Client: The target is the transcriptional regulator TetR C-terminal Firmicutes type domain-containing protein from Latilactobacillus fuchuensis.

Target sequence: MVQPQVTKYYMGMALMTALSRQRKSKLTVTAFLKEAEICRTTFYNHFPDGICGLYRWLLEDRVLKEARETFEVGQWQAGCQVIIDFIASNATVCLNLYRFSDETERRRFFKRFAMDILDSFLLQHREQLTQTERDCFIDFYSDALIGQLEHWFESGLKLPKEQLNERVTFNLVHLQQLLAVNQ

Starting minibinder: GEEYERLLEELIELLEEFLEETDNEFMKEFIRLILENIDDMDIKDLKQFIKYIKTLFKMFEKVENE

This is the structural model for those sequences.
Amino acid sequence: MVQPQVTKYYMGMALMTALSRQRKSKLTVTAFLKEAEICRTTFYNHFPDGICGLYRWLLEDRVLKEARETFEVGQWQAGCQVIIDFIASNATVCLNLYRFSDETERRRFFKRFAMDILDSFLLQHREQLTQTERDCFIDFYSDALIGQLEHWFESGLKLPKEQLNERVTFNLVHLQQLLAVNQ
Amino acid sequence: GEEYERLLEELIELLEEFLEETDNEFMKEFIRLILENIDDMDIKDLKQFIKYIKTLFKMFEKVENE
């Protein structure tokens, strides 16, 4: 039990180290294993999905715990801020992960973030919306949030984080105010 | 025992040194999580992790020289 955790911790640190620099090309599994001095069999025994499995484990289970806990109690604005601050503070790593990932992985990751926000908002406001309204809300806003995140990453994270946060939260803040008035 | 405590101290010193050397907030957060769980490691794990951290320093120096 402890031995597998030590090896996974190392693999996580090695990936973050490899992604902390500007890279001319996509980091392949072969290049990663060579740089980290990890045997291929050991790597796949721990992460059958390869580097995608490793970075999912690293981000979702270990580093973004604060954001997840914030979303789970319905503090959707604070959760947004945690994630956006994290990306901005780790721009090189995040841009390399973006460039390393194919389009399907990029959209899956952005959709997870979008759904965390929307589910957290609904935790606070579910009873003020019909099921049809909730379905339309999720359908429209998930696509919009994915689009905003894709634009930000494609620009090299050039837009200041405060302006991105405003773009991501603007309509939800106004909807929240509208729902409060109609109580 | 004495060997366990010496290895634990060495690993903590190496992790804290890497924490000071890295500008990567992602890495800093991860190292802090490891330090929170370091007491769960036995002698065999400590030896292996010390070897891993030394490999990380080699990788880090390569990144810094670019």
């Amino acid at each position: 039990m402890v031995q597998p955790q030590v090896t996974k911790y190392y693999m996580g640190m090695a990936l973050m180290t490899a992604l902390s620099r500007q890279r001319k090309s996509k980091l392949t599994v072969t290049a990663f294993l060579k740089e980290a001095e990890i045997c291929r069999t050991t790597f796949y025994n721990h992460f059958p999905d390869g580097i995608c499995g490793l970075y999912r484990w690293l981000l979702e289970d270990r580093v973004l715990k604060e954001a997840r806990e914030t979303f789970e109690v319905g503090q959707w604005q604070a959760g947004c801020q945690v994630i956006i601050d994290f990306i901005a503070s780790n721009a090189t790593v995040c841009l390399n992960l973006y460039r390393f990932s194919d389009e399907t992985e990029r959209r899956r990751f952005f959709k997870r973030f979008a759904m965390d926000i929307l589910d957290s908002f609904l935790l606070q406001h579910r009873e003020q919306l019909t099921q049809t309204e909730r379905d339309c809300f999720i359908d429209f806003y998930s696509d919009a949030l994915i689009g905003q995140l894709e634009h930000w990453f494609e620009s090299g994270l050039k837009l200041p984080k405060e302006q991105l946060n405003e773009r991501v939260t603007f309509n939800l803040v106004h909807l929240q105010q509208l729902l409060a008035v109609n109580q | 025992g004495e060997e366990y405590e010496r290895l634990l101290e060495e690993l903590i010193e190496l992790l804290e040194e890497f924490l000071e050397e890295t500008d990567n907030e992602f890495m800093k957060e991860f190292i802090r999580l490891i330090l929170e769980n370091i007491d769960d490691m036995d002698i065999k794990d400590l030896k292996q992790f010390i070897k891993y951290i030394k490999t990380l320093f080699k990788m880090f120096e390569k990144v810094e020289n670019e």

All structures and binding effects discussed here are computed, not measured.

What does the binder swap I53R do?

Consultant: The binder's Ile53, in helix 3, rests against target Met13. The swap is predicted to impair binding, so the starting design remains the template. Arginine finds no stable partner, and binder Leu56 loses target Ala14. A charge probably suits this nonpolar patch poorly.

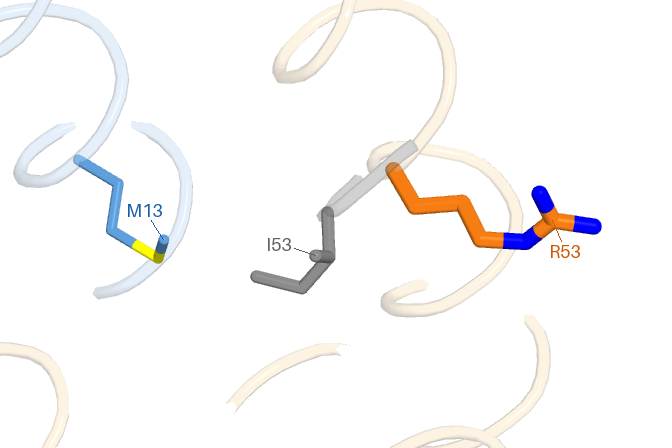
I53R beside target Met13, with the old side chain gray, the new one orange and target residues blue. Throughout, dashed lines are the polar contacts of just the one model drawn; the text counts only contacts that most of the models share.

Client: What about F26S?

Consultant: Phe26, in binder helix 2, contacts the target's Met16, Leu58, Leu59, Val63, Phe86 and Val93, with a backbone hydrogen bond to Asn90. The serine design is far more likely to bind, by the model, and becomes the template. Ser26 meets target Met13, and binder Val63 gains target Thr17. Giving up hydrophobic contact usually costs something, so perhaps removing the ring lets the whole binder settle better.

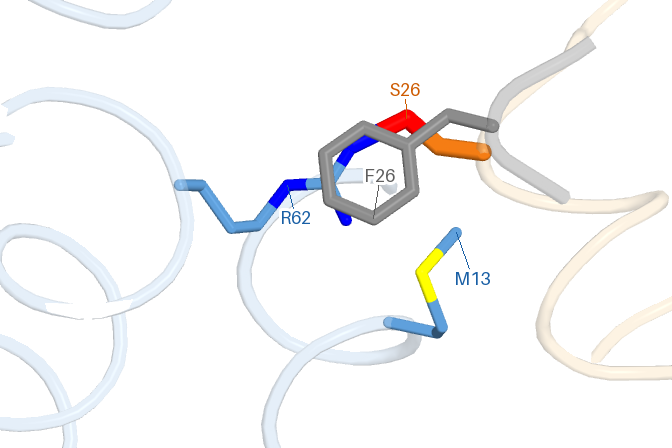
F26S with target Met13 and Arg62, the old binder laid onto the new pose.

Client: And D45N, in helix 3?

Consultant: The binder's Asp45 touches target Val2 and hydrogen-bonds to its backbone. Asparagine is predicted to impair binding severely. It is similar in size but uncharged; with no reliable placement for this design, contacts cannot explain the loss.

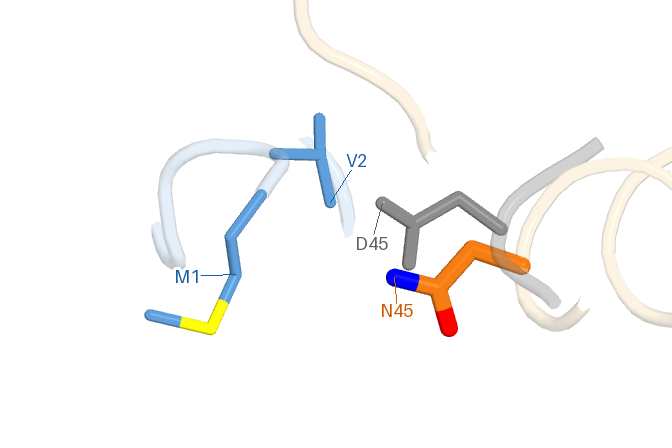
D45N laid onto the earlier design's pose, near target Met1 and Val2.

Client: How does F49Y fare?

Consultant: Phe49, in binder helix 3, lies against target Val6. With tyrosine, the design is less likely to bind, by the model. The Val6 contact persists, so the cost may come from putting a polar hydroxyl in nonpolar surroundings.

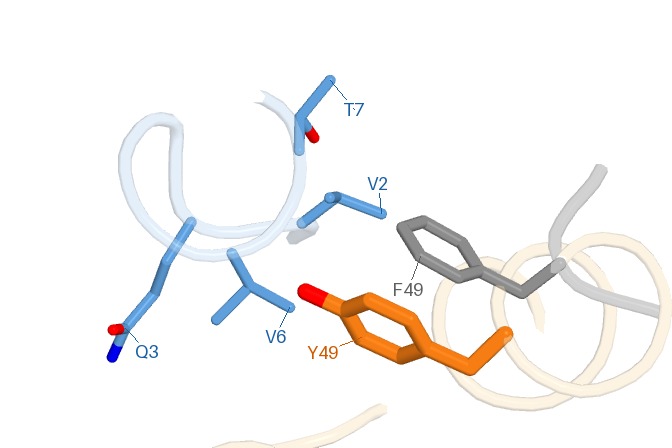
F49Y with target Val2, Gln3, Val6 and Thr7.

Client: What happens with E66Q?

Consultant: Glu66, at the binder's tail, leans on target Arg21. This swap is predicted to improve binding and joins F26S in the template. Glutamine keeps that contact and hydrogen-bonds to the backbone of target Ser20 and Gln22. Its amide can donate hydrogen bonds, unlike a carboxylate, which may explain the gain. Farther off, binder Asn24 bonds to target Asn90, and binder Ser26 and Met27 reach target Met16.

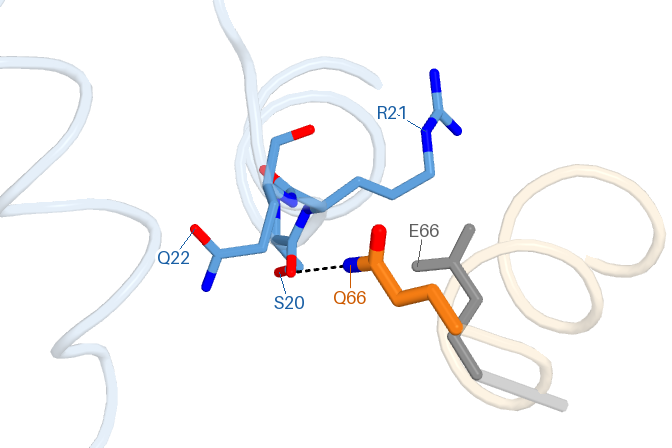
E66Q with target Ser20, Arg21 and Gln22.

Client: What does F49L do?

Consultant: In this template, binder Phe49 touches target Val6 and Thr7. The model rates the leucine design less likely to bind. Leucine only grazes Val6, and the recently gained contacts with target Asn90 and Met16 disappear. Hydrophobicity alone seems insufficient without the ring's reach and shape.

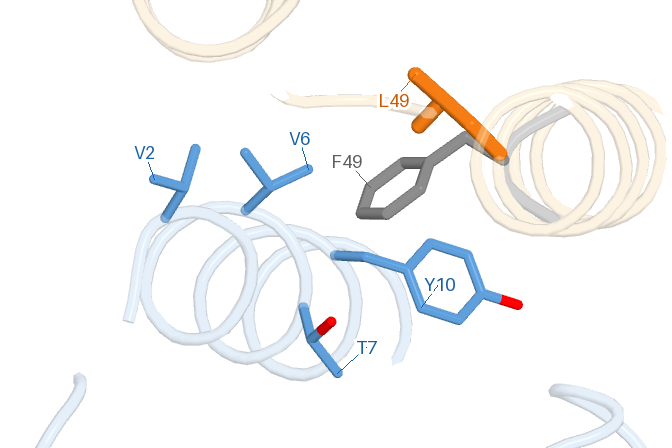
F49L among target Val2, Val6, Thr7 and Tyr10.

Client: And L33I, in helix 2?

Consultant: The binder's Leu33 sits against target Tyr9. Predicted binding is essentially unchanged, and the template keeps leucine. Isoleucine also meets Tyr9, suggesting that either branched shape can cover that ring.

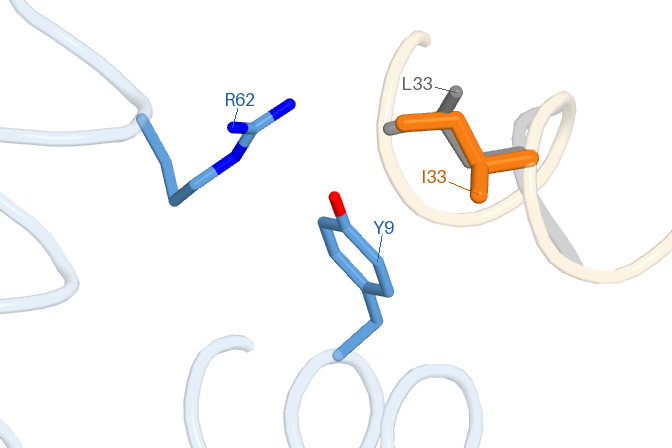
L33I near target Tyr9 and Arg62.

Client: What about D45A?

Consultant: This removes the binder carboxylate that bonds to target Val2's backbone. By the model, the design is about as likely to bind, so Asp45 stays. Alanine still touches Val2, while binder Asp42 bonds to the backbone of target Met1, possibly compensating. Neither the charge nor the hydrogen bond at position 45 appears essential.

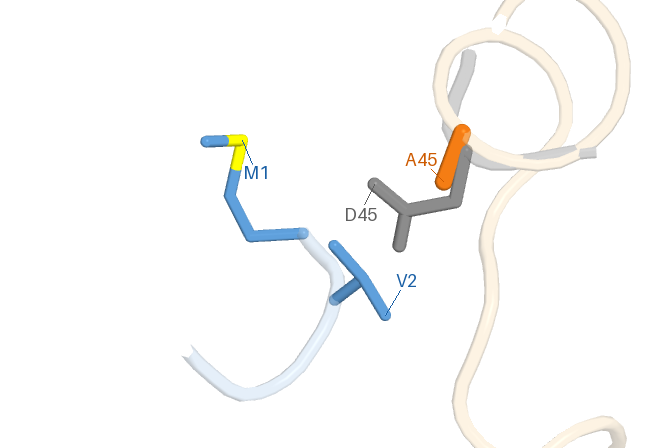
D45A beside target Met1 and Val2.

Client: How does T55K turn out?

Consultant: Thr55, in binder helix 3, nestles against target Ala36 and Glu37. Lysine is predicted to impair binding greatly. It touches target Tyr10 and Glu37 and bonds to the latter's backbone, but forms no salt bridge and leaves Ala36. Binder helix 2 also changes contacts, so the long side chain may disturb the overall fit.

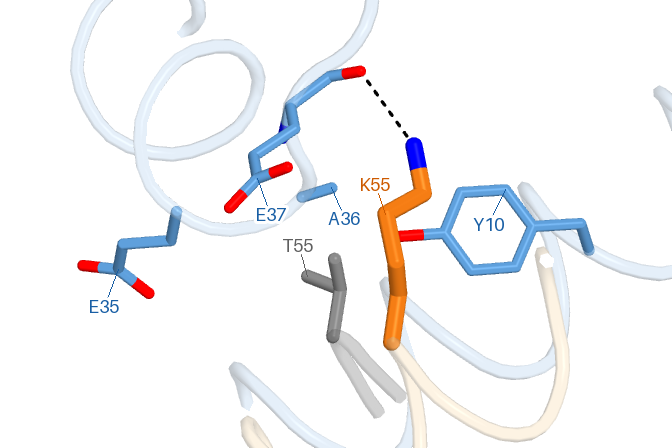
T55K with target Tyr10, Glu35, Ala36 and Glu37.

Client: And I31V?

Consultant: Ile31, in binder helix 2, contacts target Met13. Valine makes the design less likely to bind, by the model. It has no lasting contact with the target, probably because it is a carbon too short to reach the methionine.

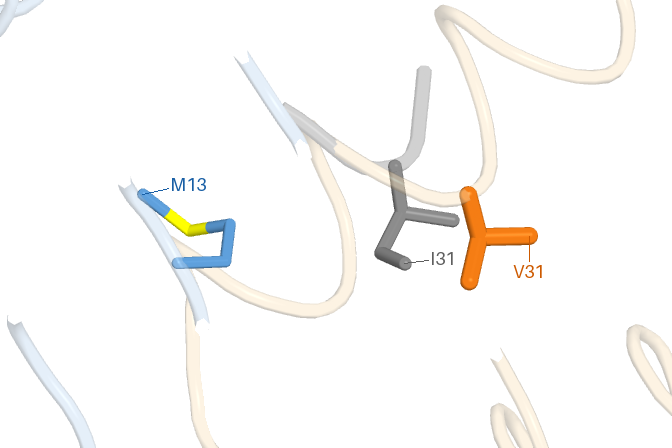
I31V beside target Met13.

Client: What comes of E29Q?

Consultant: Glu29, also in binder helix 2, only brushes target Arg62. The swap is predicted to impair binding sharply. Glutamine skims target Tyr9, while binder Phe30 loses target Trp57 and Leu58. The negative charge may help position this helix near Arg62, though such a faint contact leaves that uncertain.

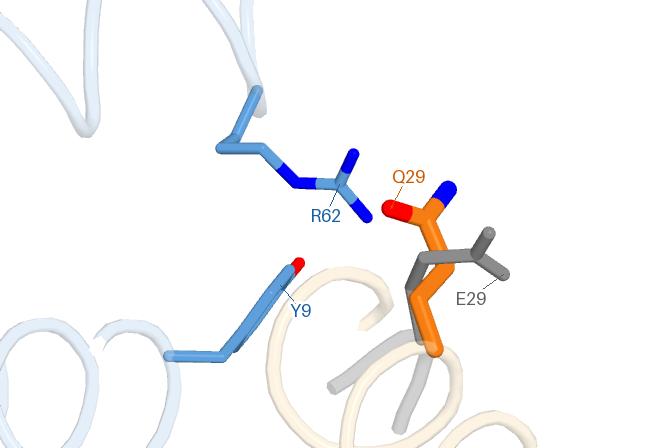
E29Q with target Tyr9 and Arg62.

Client: What does D45K do?

Consultant: It reverses the charge of binder Asp45, the hydrogen-bond partner of target Val2. The design is far less likely to bind, by the model, and no trustworthy bound arrangement emerges. Repulsion from the target's amino terminus is conceivable, but would not explain why neutral asparagine also fares badly while alanine is tolerated.

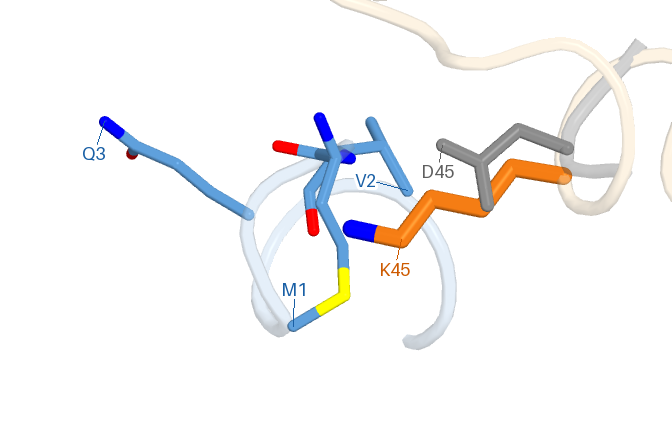
D45K laid onto the earlier design's pose, near target Met1, Val2 and Gln3.

Client: How about Q66I?

Consultant: Binder Gln66 touches target Arg21 and bonds to the backbone on either side of it. The swap leaves predicted binding about level, and the template keeps glutamine. Isoleucine holds no persistent contact, so those hydrogen bonds look dispensable. The earlier gain may owe more to removing glutamate's charge.

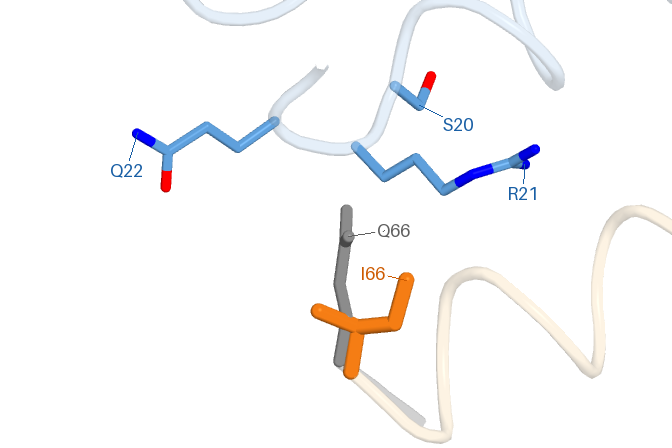
Q66I near target Ser20, Arg21 and Gln22.

Client: And K62R, in helix 3?

Consultant: The binder's Lys62 lightly contacts target Arg21 and Glu35. The model finds this design neither more nor less likely to bind, so lysine stays. The new arginine forms a salt bridge with Glu35 but sits close to the positive Arg21; attraction and repulsion plausibly cancel.

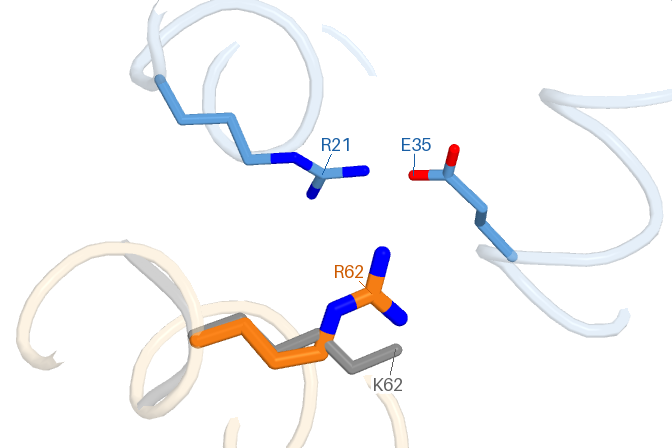
K62R with target Arg21 and Glu35.

Client: What happens with Y52R?

Consultant: Tyr52, in binder helix 3, rests on target Tyr10. Arginine is predicted to impair binding strongly. It still meets Tyr10 and hydrogen-bonds to target Thr7, but binder Phe49 loses Thr7 and binder Ile31 loses target Met13. The new polar contact apparently cannot replace the fit of an aromatic ring.

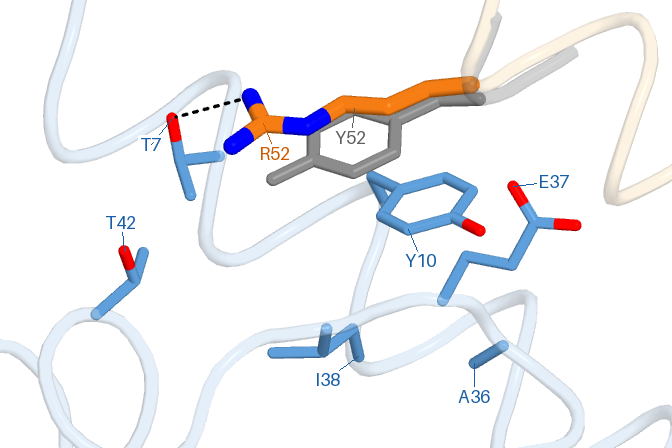
Y52R among target Thr7, Tyr10, Ala36, Glu37, Ile38 and Thr42.

Client: And Y52N?

Consultant: Here a small amide replaces the binder's ring against target Tyr10. The design is less likely to bind, by the model. Asparagine retains the Tyr10 contact, but binder Ile31 again leaves target Met13, and binder Asp45 loses its hydrogen bond. Both swaps suggest that a broad ring here helps seat the binder.

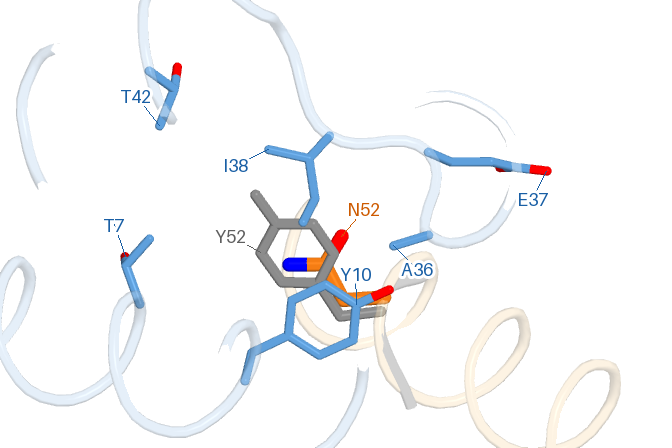
Y52N among target Thr7, Tyr10, Ala36, Glu37, Ile38 and Thr42.

Client: What about D40G?

Consultant: Asp40, at the end of binder helix 2, makes a backbone-to-backbone hydrogen bond with target Met1. Predicted binding hardly moves, and the template keeps aspartate. Glycine only grazes target Met1 and Val2, so that bond at the interface's edge probably contributes little.

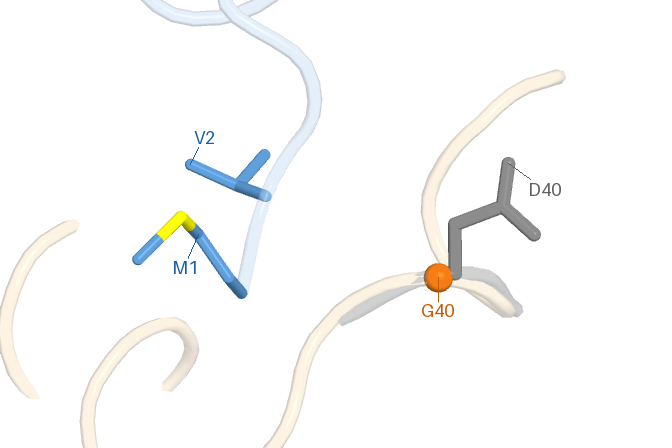
D40G beside target Met1 and Val2.

Client: Which design is best overall?

Consultant: The template carrying F26S and E66Q. By the model, it is far more likely to bind than the starting design, and its interface is confidently predicted.

Final sequence: GEEYERLLEELIELLEEFLEETDNESMKEFIRLILENIDDMDIKDLKQFIKYIKTLFKMFEKVENQ

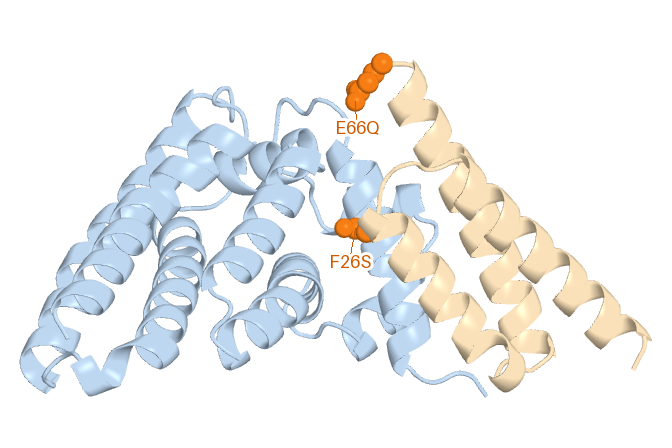
The whole final complex, target pale blue and binder pale orange, with the changed side chains, Ser26 and Gln66, as orange spheres.

Client: What does this target want from a binder?

Consultant: The predictions favor a largely nonpolar face spread across two helices. On binder helix 2, Met27, Phe30 and Ile31 gather around target Met13, with isoleucine preferred to valine at 31. Phe30 also reaches target Trp57 and Leu58, while leucine or isoleucine at 33 covers target Tyr9. On binder helix 3, Phe49 meets target Val6 and Thr7, Tyr52 meets target Tyr10, and compact Thr55 fits against target Ala36 and Glu37. Binder Met59, like Phe30, makes broad contact, though no swap tests either.

The model also prefers small serine to phenylalanine at binder position 26, glutamate to glutamine at 29, a neutral residue at 66, and aspartate or alanine at 45. It disfavors asparagine or lysine at 45, tyrosine or leucine at 49, losing the ring at 52, and long positive side chains at 52, 53 or 55. In these predictions, preserving the nonpolar fit generally counts for more than adding a hydrogen bond or salt bridge.